Mutating a nanobody against a Paenibacillus DUF5071 protein

The target was a DUF5071 domain-containing protein from Paenibacillus.

Target sequence: MGAGGVGYIMNNEDEYWPRSAEDRERWASLRAWEPERLEPHIPALLAWLKTGDAGSVEAAAALLPLEYALIVPIRSILKGGDARWKAAVLERLVADLPKDVALELAPDLLTLAMSESEADVEEGVDELAEELLSRWL

Starting nanobody, numbered sequentially: EVQLVESGGGLVQPGGSLRLSCAASGGTFSLYKMGWFRQAPGKEREFVAAINLLLGVIAYADSVKGRFTISADNSKNTAYLQMNSLKPEDTAVYYCAKYWYVHLRDWGQGTLVTVSS

Predicted structure:
Amino acid sequence: MGAGGVGYIMNNEDEYWPRSAEDRERWASLRAWEPERLEPHIPALLAWLKTGDAGSVEAAAALLPLEYALIVPIRSILKGGDARWKAAVLERLVADLPKDVALELAPDLLTLAMSESEADVEEGVDELAEELLSRWL
Amino acid sequence: EVQLVESGGGLVQPGGSLRLSCAASGGTFSLYKMGWFRQAPGKEREFVAAINLLLGVIAYADSVKGRFTISADNSKNTAYLQMNSLKPEDTAVYYCAKYWYVHLRDWGQGTLVTVSS
């Protein structure tokens, strides 16, 4: 009923979902999932990037093969107000995407590189965005 | 050292159009990143549009996408902002900015755009 009763249709996947950053067996299992199975979980994996722990490394590895499916969810984060999350996504995921995939985010990166947000500047979001754009020159 | 001069502001009725210009001197466009920002009275300055000439990349704020168009003419060292379908909410002082490197920006003095019936 309560929080534990929020057992949605994802109950089967809860058995195989990583329980913590250190759940190496389940993280390894995710690498074998088909893209279509992973796609509904992109938001959860992106949230894990924010943590900065070992799970963030595993989450990035699970996300990278999804390539173009990542663009809309990433854009949503980059347009949001969580500067630490933006920095994490840029540094840990966007930086490792294939160039043709990452170029879909070029307008978003240009906007961030010119950000006047104090939070973005403090977290280095503008510098990370500029660095990524500069790689393509 | 780069000097930026905006022009083309004025009073226009809702639904109208204006074309802003940003003439740059004292530099080159070979590494130009140009942007337009605006500041309404009592509000923070906000991003409007940007262009990276080397990559051919253009970005717009969601509030102006489809109505505003940024462009540049390297032969004239001038960036432009074509503003169509103007709304009262577009009333602001518009600034152009030249973004050379991280944290290095030159700003113009601004040009006032007023959209009012």

All structures and binding effects here were computed, not measured.

The first mutant was W100F/V102K, in the binder's CDR3. W100 had no steady contact, while V102 lay against target E127 and E130. Relative to the parent sequence, meaning the best design so far, it was predicted to bind far worse and was dropped. No reliable pose emerged, so it was unclear why a lysine offered to two glutamates fared so poorly.

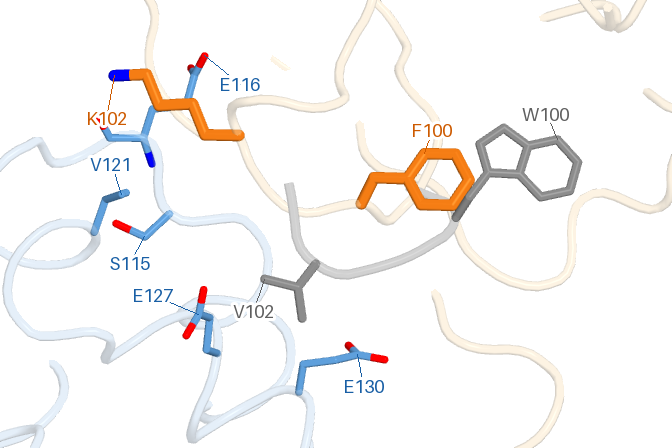
W100F/V102K overlaid on the parent pose near target E116, E127 and E130, with old side chains gray, new ones orange and target residues blue. Throughout, dashed lines are the polar contacts of just the one model drawn; a bond that most other predictions lack is treated as absent in the text.

L54W/L55M changed two CDR2 leucines: L54 touched target L137, and L55 touched L133, W136 and L137. The change seemed to hurt predicted binding. Both replacements kept those partners, although binder H103 lost its hydrogen bond to target D126. The larger side chains reached nothing new and may have fitted this hydrophobic patch less neatly.

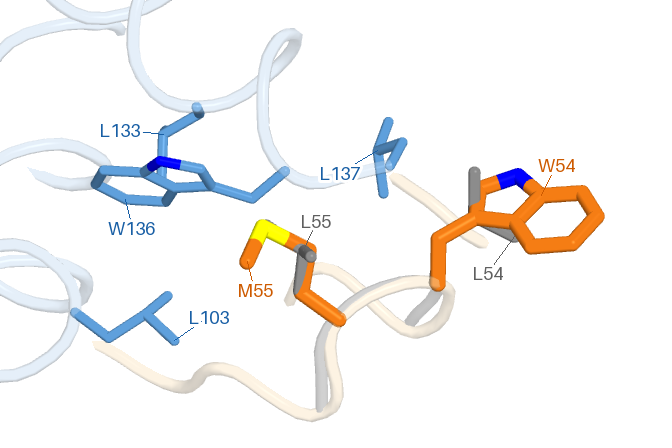
L54W/L55M beside target L133, W136 and L137.

In A59M/R105F, the CDR2 alanine had rested on target P107 and L110, and the CDR3 arginine had touched target M114 and hydrogen-bonded to its backbone. The predicted interaction suffered badly. The binder could not be placed with confidence; crowding at 59 and the loss of a hydrogen-bond donor at 105 were both plausible causes.

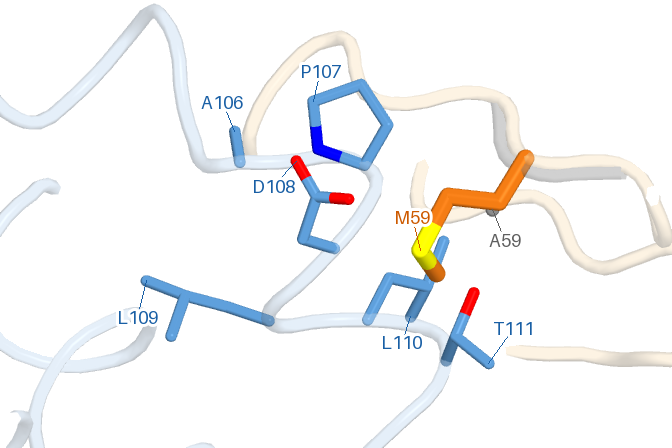
A59M overlaid on the parent pose near target P107, L110 and T111.

Next came N52Y/Y101S. N52 in CDR2 touched target L110, and Y101 in CDR3 had no consistent partner. The pair made predicted binding much stronger and became the parent sequence. Y52 reached both L110 and L133 on the target, while S101 only grazed E130. An aromatic ring spanning two leucines could explain the gain, though neither mutation was tested alone. It came despite binder V57 losing target P107 and binder H103 losing its bond to D126.

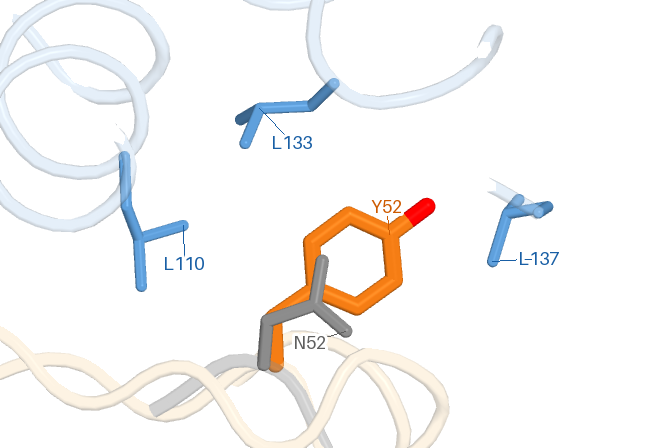
N52Y with target L110, L133 and L137.

A59L/Y99I replaced the alanine over target P107 and L110, along with a CDR3 tyrosine that touched target M114 and bonded to its backbone. Predicted binding went sharply downward. There was no trustworthy pose to inspect, but leucine may have been too bulky at 59, and isoleucine had no hydroxyl to offer at 99.

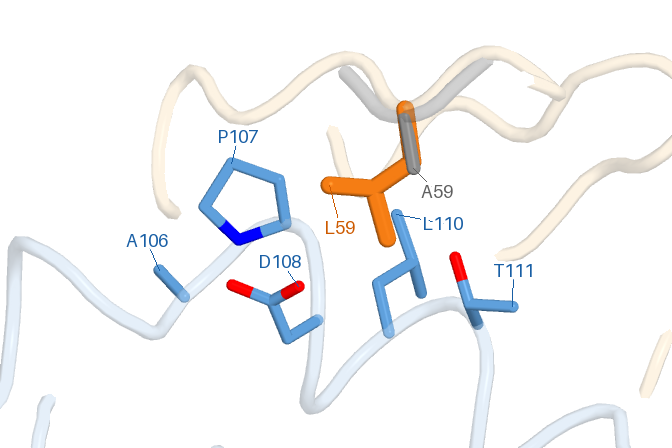
A59L overlaid on the parent pose near target P107, L110 and T111.

W100F/R105K involved two light contacts: W100 now brushed target E130, and R105 skimmed target A113 through E116. Relative to the parent sequence, this mutant was predicted to bind better, and it was carried forward. F100 remained marginal, but K105 formed a salt bridge with target E116, which also gained a hydrogen bond from binder Y99 and lost its bridge to framework R45. Binder K33 picked up target A113 and M114, while Y52 let go of L133. The rearrangement around E116 looked the likelier source of the gain. Since W100F was tolerated here, V102K became the main suspect in the first mutant.

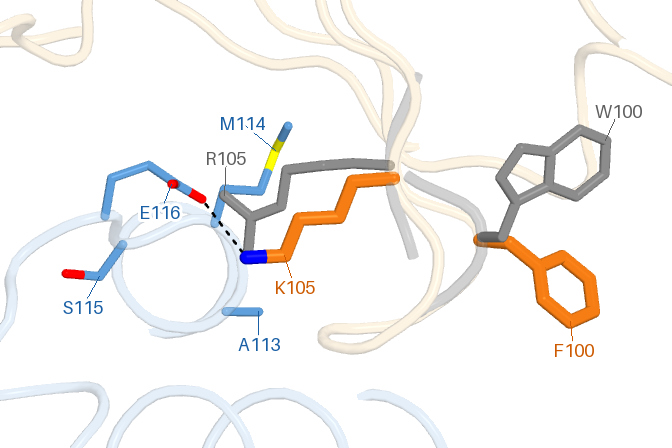
W100F/R105K with target A113, M114, S115 and E116.

Y52R/L55S altered the CDR2 residues covering target L110 and the L133, W136 and L137 patch, respectively. The change seemed to hurt predicted binding severely. No dependable pose was found. Putting charged and small polar side chains against these hydrophobic residues probably gave up too much nonpolar packing.

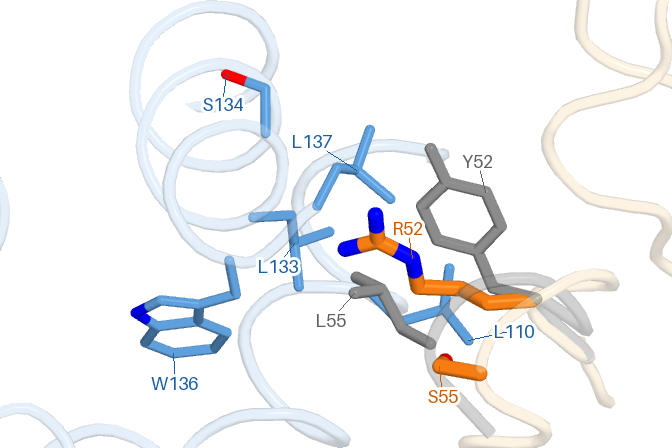
Y52R/L55S overlaid on the parent pose near target L110, L133, W136 and L137.

I58T/K105R changed a CDR2 isoleucine that only grazed target P107 and L110, and reverted the lysine paired with target E116. The modelled interaction suffered. T58 stayed peripheral, while R105 bonded to the backbone of target S115 and bridged to D126. Target E116 regained binder R45 but lost its bond to Y99. This supported a preference for lysine at 105: the same charge on a differently shaped side chain found different partners.

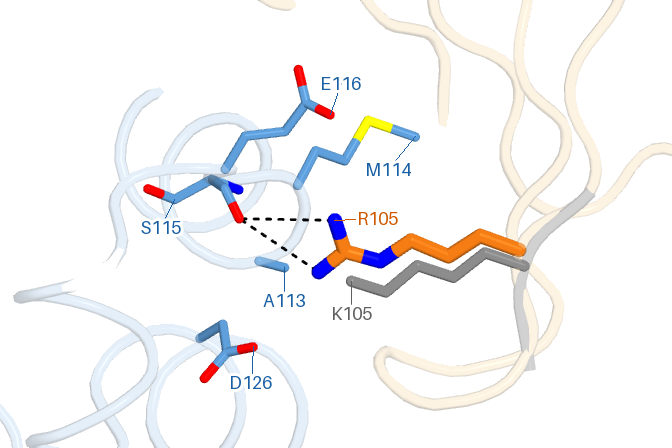
K105R with target S115, E116 and D126.

In A59S/Y99K, the alanine had sat on target P107 and L110, and the tyrosine had hydrogen-bonded to target E116 and the M114 backbone. The pair made predicted binding much weaker. Yet S59 added hydrogen bonds to target T111 and the P107 backbone, and K99 still touched M114 while bridging to target D126. Those gains apparently did not repay the loss of the tyrosine's bonds and of binder K33's packing against A113 and M114. Burying polar groups also carries the cost of stripping away their water.

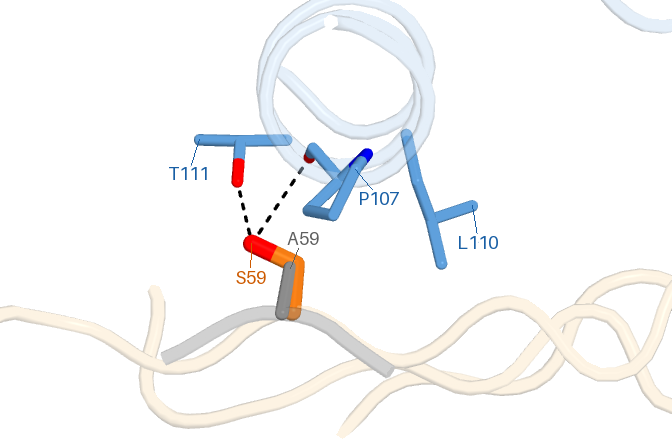
A59S with target P107, L110 and T111.

I51L/V57M stayed within CDR2, where I51 scarcely met target L110 and V57 nestled against A106, P107 and L110. The predicted direction for binding was downward. L51 remained on the fringe, whereas M57 kept target A106 but traded P107 and L110 for L133 and W136. Compact valine may simply have matched the helix surface better than a long, flexible methionine.

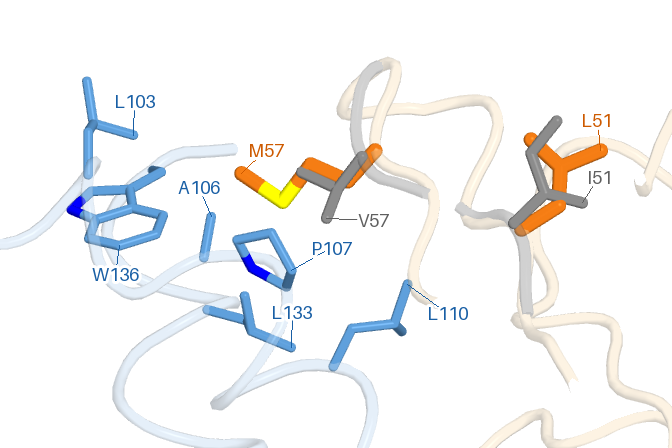
I51L/V57M with target A106, P107, L110, L133 and W136.

A59M/S101N changed the alanine against target P107 and L110 and the serine brushing target E130. Relative to the parent sequence, it was expected to bind far worse. As with the earlier A59M mutant, no convincing pose emerged. Because S101 contributed so little contact, a lack of room at 59 was the simpler explanation.

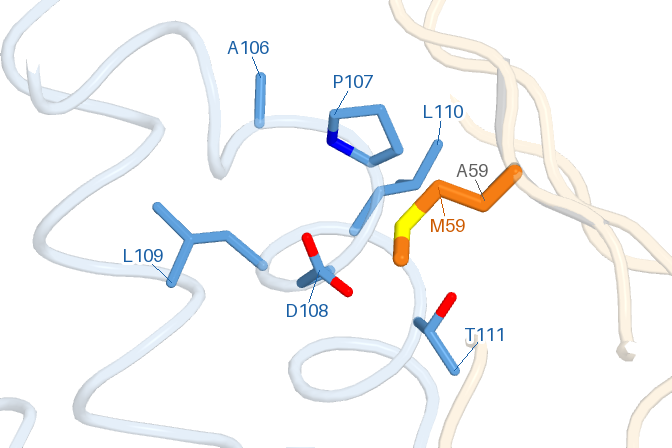
A59M overlaid on the parent pose beside target A106 through T111.

Y99W/S101H replaced the tyrosine bonded to target M114 and E116, plus the serine near target E130. The change seemed to hurt in the prediction. W99 still leaned on M114 but made neither hydrogen bond, H101 found no steady partner, and binder K105 lost its bridge to E116. Aromatic bulk alone apparently could not stand in for a well-placed hydroxyl.

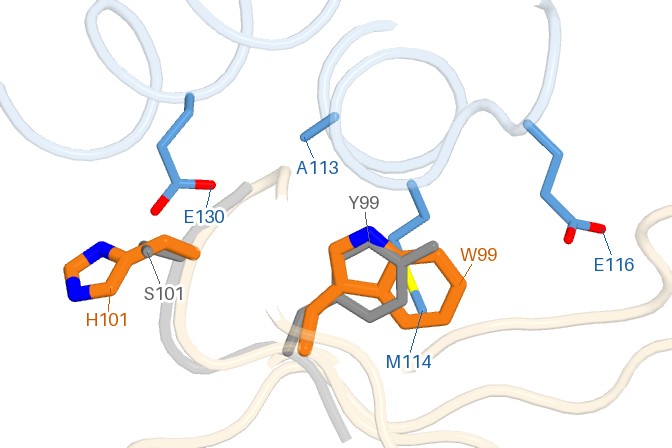
Y99W/S101H with target A113, M114, E116 and E130.

K33M/A59L changed the CDR1 lysine that lay along target L110, A113 and M114 and bridged to E130, together with the alanine on P107 and L110. The predicted interaction suffered greatly. The binder shifted, leaving M33 with only target L110 and L59 with A106. Framework F37 slid from target M114 and E116 to T111, and framework F47 from T111 to P107. The missing charge, the added bulk at 59, or both could have pushed the interface out of register.

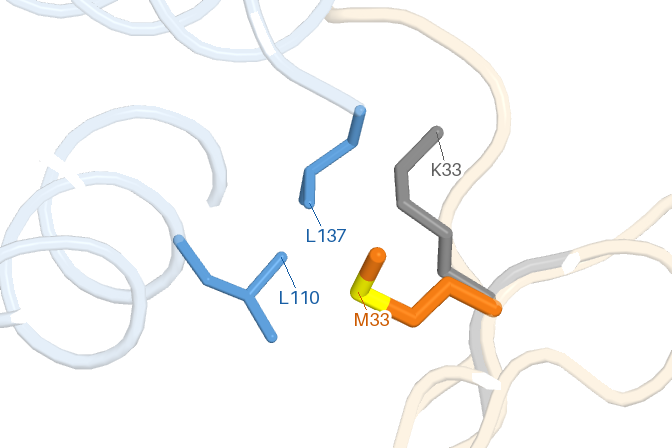
K33M near target L110 and L137, with the parent binder overlaid on the mutant's pose.

In M34I/L55M, the CDR1 methionine had hardly reached target M114, while L55 covered target L133, W136 and L137. The pair made computed binding weaker. Both new residues kept the same partners, and framework F37 lost its contact with target E116. The contacts explained little, although L55M had now appeared in two unfavorable mutants.

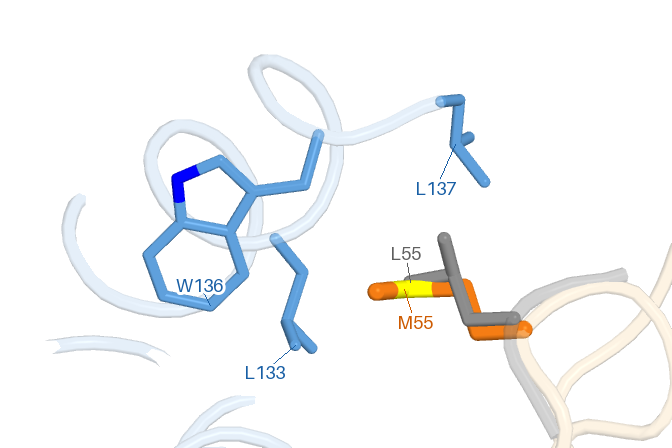
L55M with target L133, W136 and L137.

V102Y/K105Y put two tyrosines into CDR3. V102 had touched target D126, E127 and E130, bonding to E130 through its own backbone, and K105 had paired with target E116. Expected binding moved downward. Y102 kept its neighbors and hydrogen-bonded to E127, but Y105 had no lasting contact. Binder Y99 and H103 also lost their bonds to target E116 and E127, respectively. The disruption around E116 may have outweighed any gain at 102, even with the R45 bridge restored.

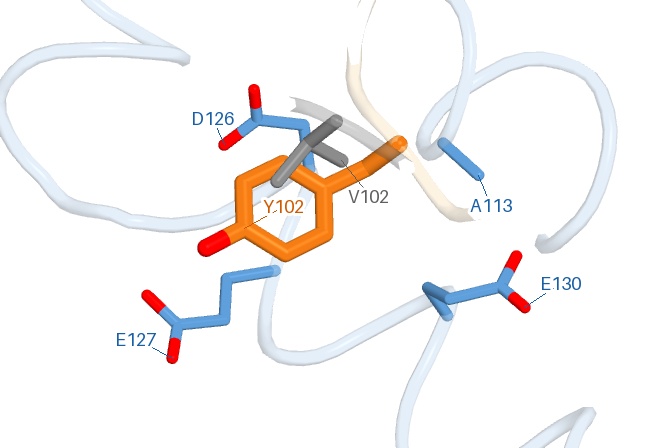
V102Y with target D126, E127 and E130.

L55V/S101I shortened the leucine on target L133, W136 and L137 and replaced the serine beside target E130. Relative to the parent sequence, it was predicted to bind far worse. V55 reached only L137, I101 made no steady contact, and binder Y99 lost its bond to target E116. Valine was likely too short to span the patch, though S101I may also have disturbed CDR3.

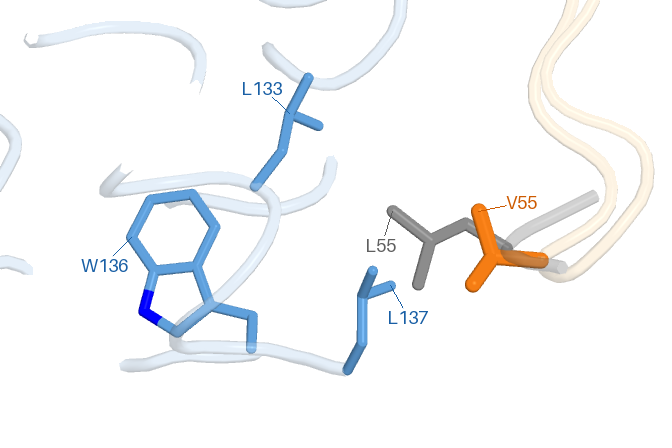
L55V with target L133, W136 and L137.

The best design overall carried N52Y/W100F/Y101S/R105K. It was predicted to bind far better than the starting nanobody, with a confidently modelled interface.

Final sequence: EVQLVESGGGLVQPGGSLRLSCAASGGTFSLYKMGWFRQAPGKEREFVAAIYLLLGVIAYADSVKGRFTISADNSKNTAYLQMNSLKPEDTAVYYCAKYFSVHLKDWGQGTLVTVSS

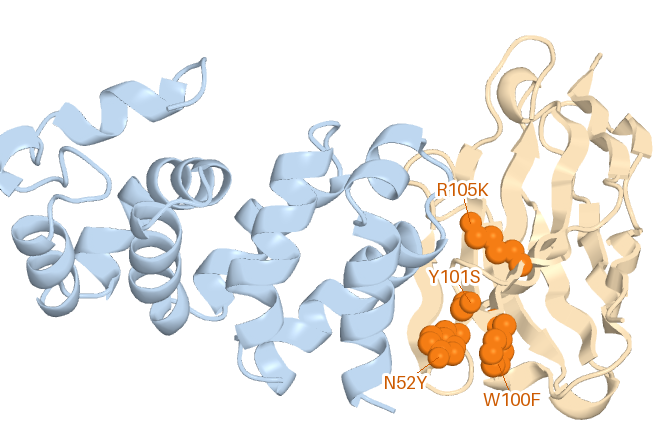
The final complex, with the target pale blue, the binder pale orange and the side chains that differ from the start as orange spheres.

The predictions favored a binder whose CDR2 covered the target's hydrophobic helix surfaces with closely fitted side chains: tyrosine at 52 on L110, leucine at 55 across L133, W136 and L137, valine at 57 against A106, P107 and L110, and a small alanine at 59. Framework F37 and F47 extended that packing to target M114 and T111. For the target's acidic residues, they favored binder K33 bridging to E130, V102 and H103 near E127, and both Y99 and K105 engaging E116. Binder positions 100 and 101 made little direct contact.

The changes to avoid, by these predictions, were anything larger than alanine at 59, polar or shortened replacements on the hydrophobic patch, methionine at 55 or 57, and giving up K33, Y99 or K105, even for a similar residue. All mutations came in pairs, so each single-position preference remained an inference.